# Side-chain chemistry at an antibody interface with a UPF0235 protein

A protein surface that mixes charged and greasy side chains poses a double problem: a binder must cover the hydrophobic patches while replacing the water it strips from polar groups. The site studied here, on the UPF0235 protein JJ873_06270 from Maricaulis sp., was of this kind, with alanine, leucine and tryptophan among the polar residues of its helices, strand and loops. No binder was made or assayed, and all structures and outcomes were computed.

Target sequence: MFETGSGQLDVRVRVTPKSAADSVEGLHVGADGKSALALRVRALPDKGKANKAVIALFADWARCAKRDIDVVRGATARIKTLRVSGSADQLTRIRQQLEALTHER

Starting antibody Fv: VH: EVQLVESGGDLVKPGGSLKLSCAASRFNLSAYFMSWVRQTPDKRLEWVATITRNGESAYYPDSVKGRFTISRDNAKNTLYLQMSSLRSEDTAMYYCARVGRLVLDYWGQGTSVTVSS VL: DVVMTQTPLSLPVSLGDQASISCRSSQSVSSGYFPKSLHWYLQKPGQSPKVLMYKTSNRYSGVSDRFSGSGSGTDFTLKISRVEAEDLGVYFCSQNLFLESTFGAGTKLELK

Here is the predicted structure of the unmutated complex.
């Protein structure tokens, strides 16, 4: 679902456009066990509009600035990678919020 | 079934200190973020602290920040709350609770703390 | 600084009645978790709170299908289709914002 780098956090998301509401749905696990943060956006599947809505939704959920989020993979696909830039403290907080959506045994 | 049992509640004077314990059974504490929530005499619920799985970070509201410390000993399957500089408004039933997918999915029975002269 | 307002604070009912409990959040679009972050807890007399509903409309394991949750934005509702004696107690709504929880004052469901 996510990977940490120096000054950056990459988050894999699965986007469902044309939804009734903008919402963070939790964890989606694909056929090969790959996980992604499931997002729903009201925006139409127009790639530019959907990407802006995804950035806005994630920024609000993660409490970070929209300008610090880039779509670095999958700009035209349902599965996207968001790159979040920030301070070590900010990125640690966001990573822990993502981890709280999962259970480990 | 998941079980959480708090202990260590007592009567203490203002300015005093107290350490609460929460023993977890039938699940591995290390797999979960854990929280303390208190219920004041007027029956309102107030979040007090949350700690990450490995204890890397802890979070507190302003009302207790600097006075309370949440900690965990995963080898003993036990959660703690160290309280200091206690005030009358800290009087409450203290619950430990498990964080499952950002909801408090299991709560303990509570331990009572009274702060009074 | 999120405030959760529950109405009513007391809800007297007869067994078999339909009941409806409202929860309103003071902050909407800036809070992060819409509408899927709102949860409901039930505290029966002499017991600790227990999770009832999570993410607005999802019943926790073992919760009767007589309970349903709905809402969006700032306004959320818990409905009980037919009240039974085991449903009596205090219902709390809660909103999680980043690892912290904010609770409503509670709604006491009690017999007339």
């Amino acid at each position: 679902m996510f990977e940490t780098g120096s000054g950056q956090l990459d988050v894999r998301v699965r986007v469902t456009p044309k939804s009734a509401a903008d919402s963070v749905e939790g964890l989606h696990v694909g056929a090969d066990g790959k996980s992604a943060l499931a997002l729903r956006v009201r925006a139409l599947p127009d790639k530019g509009k959907a990407n802006k809505a995804v950035i806005a939704l994630f920024a609000d959920w993660a409490r970070c600035a929209k300008r610090d989020i880039d779509v670095v993979r999958g700009a035209t696909a349902r599965i996207k990678t968001l790159r979040v830039s920030g301070s070590a403290d900010q990125l640690t907080r966001i990573r822990q919020q993502l981890e709280a959506l999962t259970h480990e045994r | 079934e998941v079980q959480l049992v708090e202990s260590g509640g007592d009567l203490v004077k203002p300015g005093g200190s107290l350490k609460l314990s929460c023993a977890a059974s039938r699940f591995n504490l290390s797999a979960y973020f854990m929280s303390w929530v208190r219920q004041t005499p007027d029956k309102r619920l107030e979040w007090v602290a949350t700690i990450t799985r490995n204890g890397e970070s802890a979070y507190y509201p302003d009302s207790v920040k600097g006075r309370f410390t949440i900690s965990r000993d995963n080898a003993k399957n036990t959660l703690y709350l160290q309280m200091s500089s206690l005030r009358s408004e800290d009087t409450a039933m203290y619950y430990c609770a498990r964080v499952g997918r950002l909801v408090l999915d299991y709560w303990g029975q509570g331990t009572s703390v009274t702060v009074s002269s | 600084d999120v405030v959760m307002t529950q109405t009513p604070l007391s809800l007297p009912v007869s067994l078999g009645d339909q009941a409806s409990i409202s929860c309103r959040s003071s902050q909407s679009v800036s809070s992060g978790y819409f509408p899927k972050s709102l949860h409901w807890y039930l505290q029966k007399p002499g017991q600790s709170p227990k999770v009832l509903m999570y993410k607005t409309s999802n019943r926790y394991s073992g919760v009767s299908d007589r309970f349903s949750g709905s809402g969006s934005g700032t306004d959320f509702t818990l409905k009980i289709s037919r009240v039974e004696a085991e449903d009596l107690g205090v219902y709390f709504c809660s909103q999680n914002l980043f690892l912290e929880s904010t609770f409503g004052a509670g709604t006491k469901l009690e017999l007339k």

Residues were numbered sequentially along each chain. Each design added mutations to the template, the best design up to that point, and was compared with it.

## 1. CDR-H3 and CDR-L3

Heavy-chain Arg101Gln replaced a residue lying against target His103, and light-chain Phe98Gly removed a ring resting on target Arg93 and Gln97. The design was superior by the score and became the template.

Both new residues only grazed the target. However, heavy-chain Ala31 gained a backbone hydrogen bond with target Glu104, and light-chain Leu99 met target Gln97. Shedding bulk may have let neighbors settle closer.

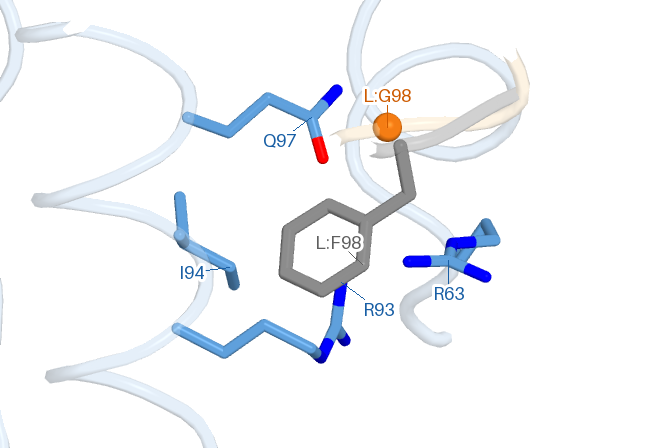
Light-chain Phe98Gly near target Arg63, Arg93 and Gln97, with the old side chain gray, the new orange and target residues blue. Each close-up shows one of several predicted models, with close polar atoms joined by dashes; some don't hold up in repeat predictions, and the text doesn't count them.

## 2. CDR-H1

Heavy-chain Asn28Phe altered a position without steady contacts, while heavy-chain Phe33Arg replaced a ring covering target Gln96, Glu99 and Ala100. The pair was predicted to be very harmful. No reliable binding geometry emerged, perhaps because arginine could not reproduce the ring's hydrophobic cover.

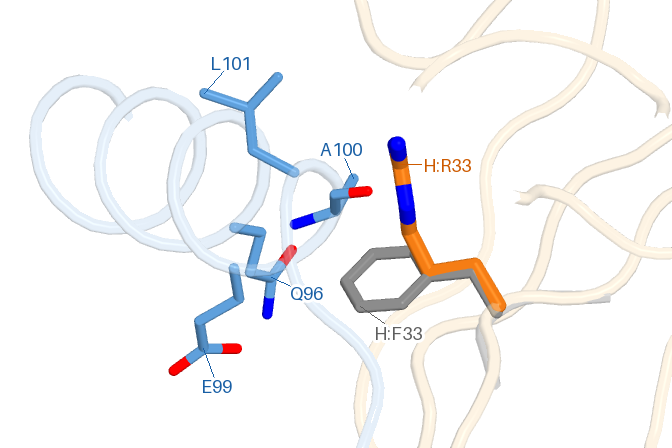
Heavy-chain Phe33Arg, overlaid on the template's pose, near target Gln96, Glu99 and Ala100.

## 3. CDR-H1 and CDR-L3

Heavy-chain Ala31Leu enlarged the partner of target Glu104, and light-chain Gly98Arg filled a position that skimmed target Gln97. By the score, this was far inferior. Its placement was uncertain, though either larger side chain might have crowded a close approach.

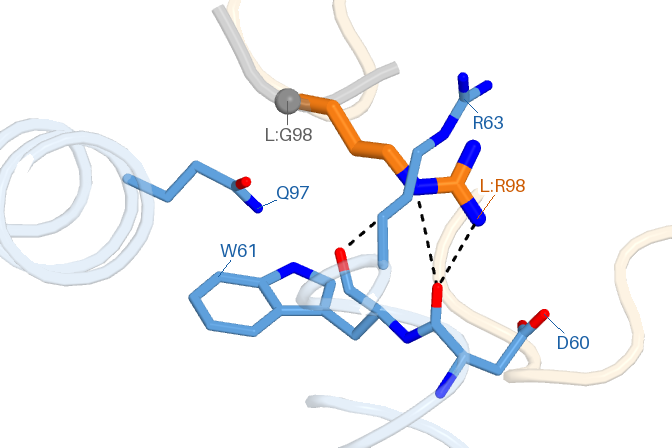
Light-chain Gly98Arg near target Asp60, Trp61, Arg63 and Gln97.

## 4. CDR-H1 and CDR-H3

Heavy-chain Tyr32Ile removed a ring lying on target His103, and heavy-chain Leu102Tyr changed the residue against target Ala100 and Leu101. Together they were predicted to be strongly harmful. The complex could not be modelled confidently; that small hydrophobic patch may have suited leucine's shape specifically.

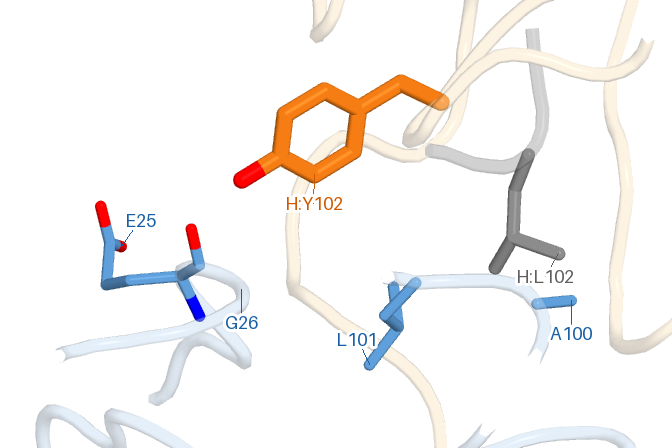
Heavy-chain Leu102Tyr, superimposed on the template's pose, near target Ala100 and Leu101.

## 5. CDR-H2 and CDR-H3

Heavy-chain Arg53His replaced a residue hydrogen-bonded to target Thr102 and the backbone of Glu99. It came with heavy-chain Gln101Phe, at the fringe of target Ala100 and Leu101. The result was far inferior by the score, with no dependable pose. Histidine probably lacked arginine's reach and multiple hydrogen-bond donors.

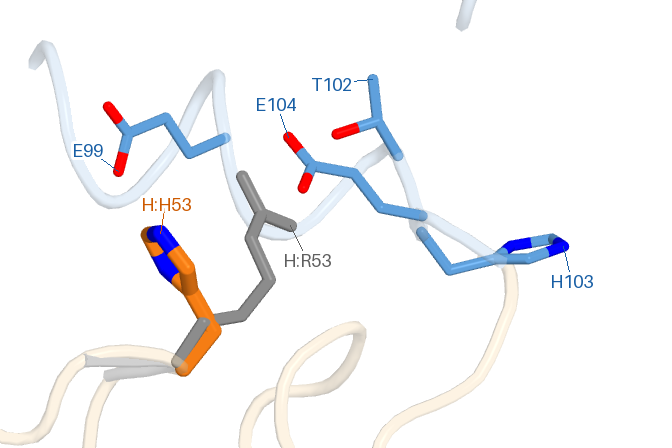
Heavy-chain Arg53His, laid over the template's pose, near target Glu99 and Thr102.

## 6. CDR-H1 and CDR-H2

Heavy-chain Phe33Thr shrank the cover over target Gln96, Glu99 and Ala100, and heavy-chain Ser57Leu removed a hydroxyl bonded to that glutamine. The combination was predicted to be highly harmful. Although new contacts were unresolved, both mutations plausibly weakened the hold on target Gln96.

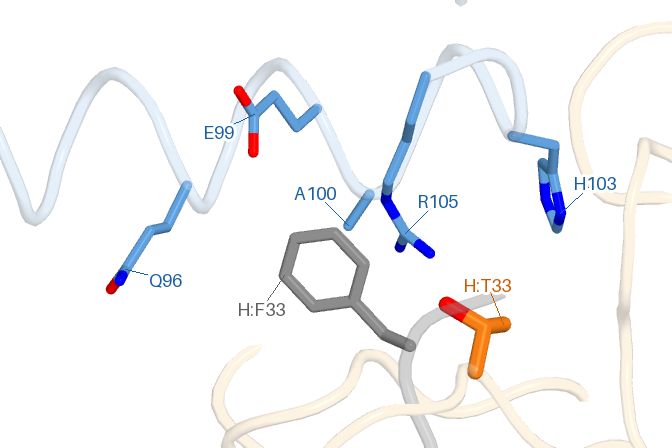
Heavy-chain Phe33Thr near target Gln96, Glu99 and Ala100.

## 7. CDR-H2 and CDR-L1

Heavy-chain Tyr59Phe changed a residue that touched target Arg93 and hydrogen-bonded to Gln96. Light-chain Gly32Arg added a side chain beside target Asp22. The score marked this design as far inferior, and its orientation remained doubtful. Losing the hydroxyl, or restricting a flexible glycine, could have been responsible.

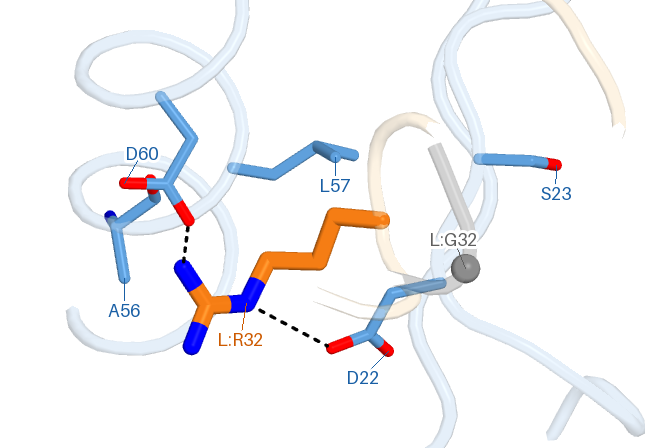
Light-chain Gly32Arg near target Asp22, Leu57 and Asp60.

## 8. CDR-H2

Heavy-chain Arg53Lys kept the charge facing target Glu99 and Thr102, while heavy-chain Tyr59Leu replaced the partner of target Arg93 and Gln96. These mutations were predicted to be severely harmful. No trustworthy arrangement was found. Lysine may have failed to bridge several acceptors as arginine did, and leucine's side chain could not hydrogen-bond.

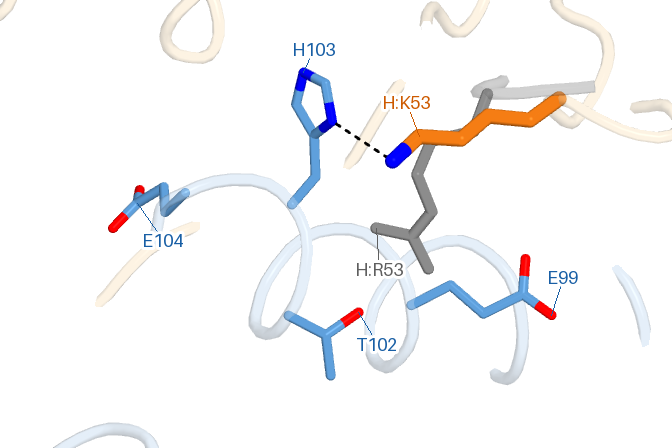
Heavy-chain Arg53Lys near target Glu99, Thr102 and His103.

## 9. CDR-H2 and CDR-H3

Heavy-chain Tyr59Trp enlarged the ring beside target Arg93 and Gln96, and heavy-chain Leu102Ile moved the branch point of the residue on target Ala100 and Leu101. This design was far inferior by the score. Its binding mode was undetermined, suggesting that similar chemistry could not replace exact shape at one or both positions.

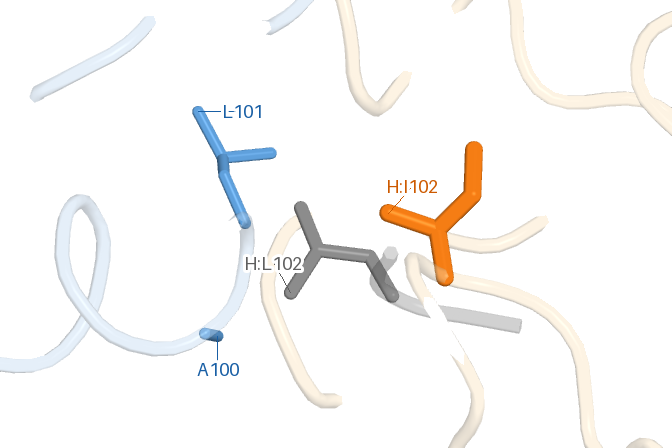
Heavy-chain Leu102Ile beside target Ala100 and Leu101.

## 10. CDR-H3 and CDR-L3

Heavy-chain Leu102Arg put a charge where leucine had met target Ala100 and Leu101; light-chain Gly98Ser added a hydroxyl near target Gln97. The change was predicted to be very harmful, and no convincing complex formed. A charged group was probably a poor match for the hydrophobic patch.

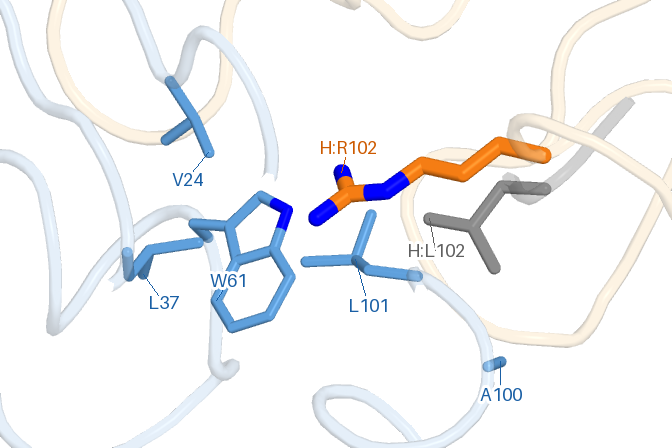
Heavy-chain Leu102Arg, placed on the template's pose, near target Trp61, Ala100 and Leu101.

## 11. CDR-L1 and CDR-L3

Light-chain Lys36Thr shortened a residue lying along target Ser23 and Glu25, and light-chain Asn96Phe changed one without steady target contacts. The pair was predicted to be helpful and was carried forward as the template.

Light-chain Thr36 nestled against target Val24 and hydrogen-bonded to its backbone, while light-chain Phe96 made no lasting contact. Heavy-chain Gln101 reached target His103, and heavy-chain Ala31 lost its bond to target Glu104. Threonine's hydroxyl and methyl plausibly suited the strand, although an indirect contribution from the phenylalanine could not be excluded.

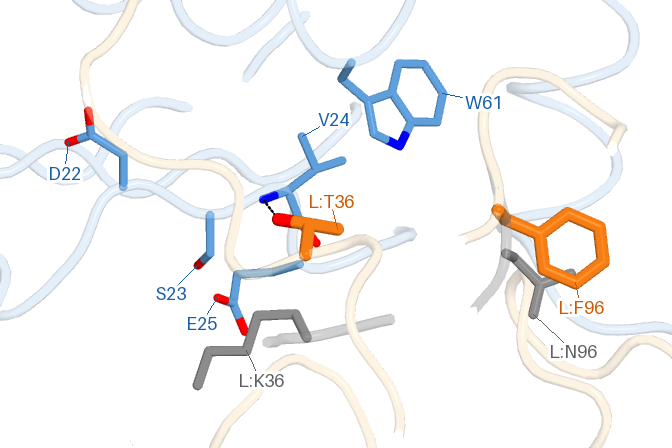
Light-chain Lys36Thr and Asn96Phe with target Ser23, Val24, Glu25 and Trp61.

## 12. CDR-H2 and CDR-L1

Heavy-chain Glu56Gln neutralized a residue that formed a salt bridge with target Arg95 and a hydrogen bond with Gln96. Light-chain Gly32Pro stiffened the loop near target Asp60. The design was far inferior by the score and could not be positioned reliably. Lost charge pairing or a constrained backbone may explain this.

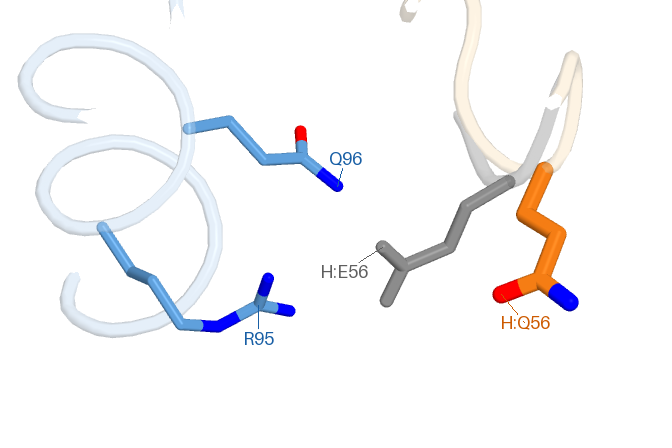
Heavy-chain Glu56Gln, overlaid on the template's pose, near target Arg95 and Gln96.

## 13. CDR-H2 and CDR-L1

Heavy-chain Glu56Leu removed the carboxylate serving target Arg95 and Gln96, and light-chain Ser31Arg replaced a residue hydrogen-bonded to target Asp60. Jointly they were predicted to be strongly harmful. The geometry was unresolved, but leucine, like glutamine before it, could not have kept the salt bridge.

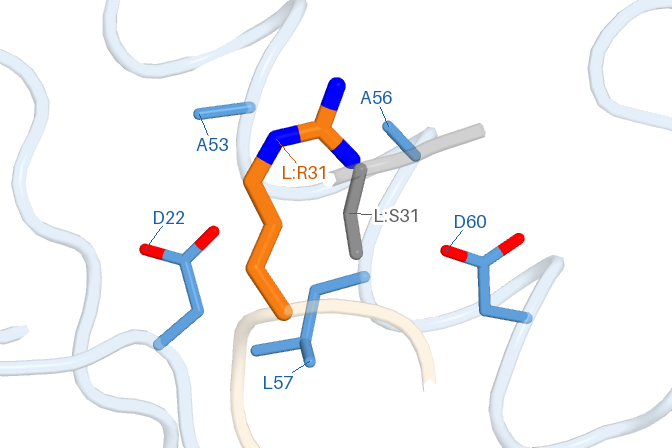
Light-chain Ser31Arg, superimposed on the template's pose, near target Asp22 and Asp60.

## 14. CDR-H2 and CDR-H3

Heavy-chain Tyr59Asn shortened a hydrogen-bond partner of target Gln96. Heavy-chain Gln101Met replaced an amide that by now touched target Leu101 and bonded to His103. By the score the design was far inferior, and its pose was unreliable. Asparagine was possibly too short, and methionine too weak a hydrogen-bond partner.

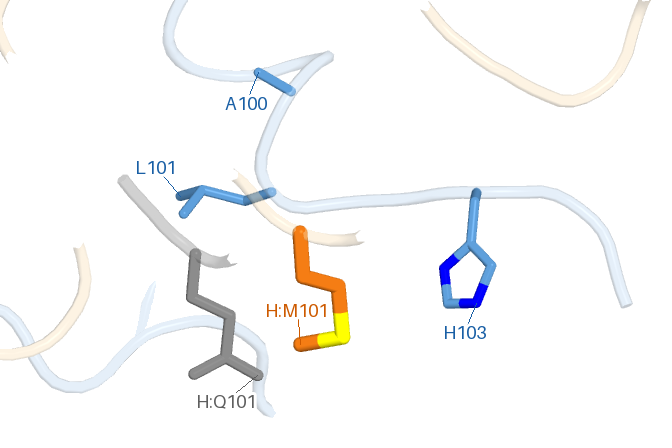
Heavy-chain Gln101Met near target Ala100, Leu101 and His103.

## 15. CDR-H2 and CDR-H3

Heavy-chain Tyr59Glu and Gln101Leu exchanged the residues bonded to target Gln96 and His103, respectively. This pairing was predicted to be highly harmful. With no credible structure, the cause remained an inference: glutamate lacked tyrosine's reach and ring, and leucine had no amide.

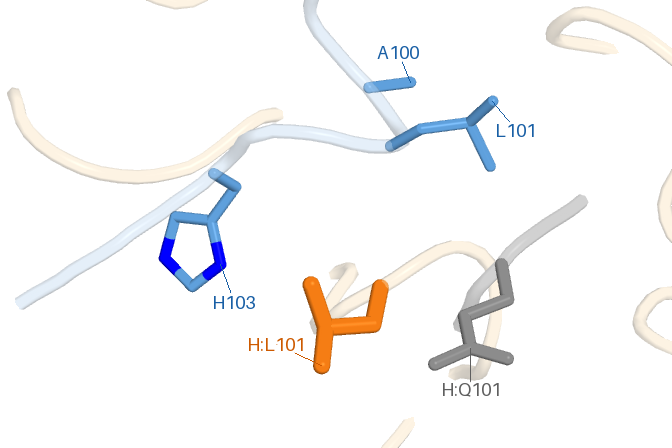
Heavy-chain Gln101Leu beside target Ala100, Leu101 and His103.

## 16. CDR-L1

Light-chain Phe34Gln removed a ring resting on target Asp60 and Trp61, while light-chain Ser37Phe introduced one at a position without steady contacts. The design was far superior by the score and replaced the template.

Light-chain Phe37 lay against target Trp61 and Leu101, and light-chain Gln34 and Gly32 formed backbone-to-backbone hydrogen bonds with target Asp22. Light-chain Tyr33 gained contact with target Leu57, while light-chain Ser31 traded its bond to target Asp60 for a backbone bond to Arg42. Relocating the ring apparently covered hydrophobic surface and let the loop rearrange, though neither mutation was assessed alone.

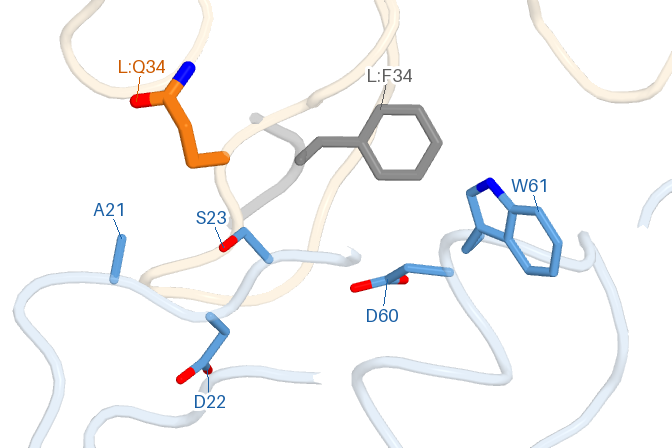
Light-chain Phe34Gln near target Asp22, Asp60 and Trp61.

## 17. CDR-H1 and CDR-H3

Heavy-chain Phe33Ala stripped the ring from target Gln96, Glu99 and Ala100, and heavy-chain Leu102Ile reshaped the contact with target Ala100 and Leu101. They were predicted to be severely harmful. No confident model resulted, plausibly because both loosened the packing around target Ala100.

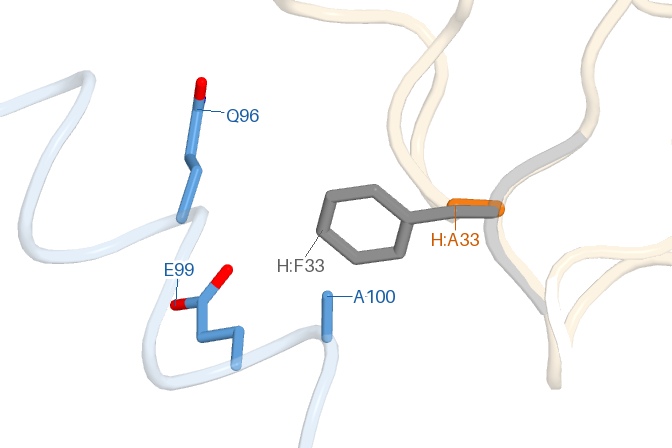
Heavy-chain Phe33Ala, laid over the template's pose, near target Gln96, Glu99 and Ala100.

## What the predictions favored

Design 16 was the best overall, far superior to the start by the score and with a confidently modelled interface. It carried heavy-chain Arg101Gln and light-chain Phe34Gln, Lys36Thr, Ser37Phe, Asn96Phe and Phe98Gly.

Final sequence: VH: EVQLVESGGDLVKPGGSLKLSCAASRFNLSAYFMSWVRQTPDKRLEWVATITRNGESAYYPDSVKGRFTISRDNAKNTLYLQMSSLRSEDTAMYYCARVGQLVLDYWGQGTSVTVSS VL: DVVMTQTPLSLPVSLGDQASISCRSSQSVSSGYQPTFLHWYLQKPGQSPKVLMYKTSNRYSGVSDRFSGSGSGTDFTLKISRVEAEDLGVYFCSQFLGLESTFGAGTKLELK

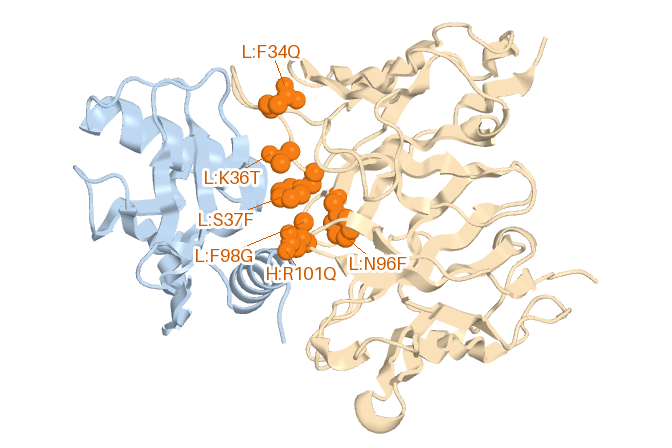
The final complex, with the target pale blue, the binder pale orange and side chains differing from the start as orange spheres.

Because mutations came in pairs, single-position preferences remained inferences. In the heavy chain, the predictions favored an aromatic ring at 33 and leucine at 102 around target Ala100. They also favored precise polar partners: arginine at 53 for target Glu99 and Thr102, a carboxylate at 56 for target Arg95, hydroxyls on Ser57 and Tyr59 for target Gln96, and an amide at 101 for target His103.

In the light chain, they favored a ring at 37 against target Trp61 and Leu101, threonine at 36 beside target Val24, glycine at 32 and 98, and a loop able to pair its backbone with target Asp22. The changes to avoid were those that crowded the glycines, put charge on the hydrophobic patch or disturbed the heavy-chain contacts with target Arg95 to His103, even through seemingly conservative substitutions.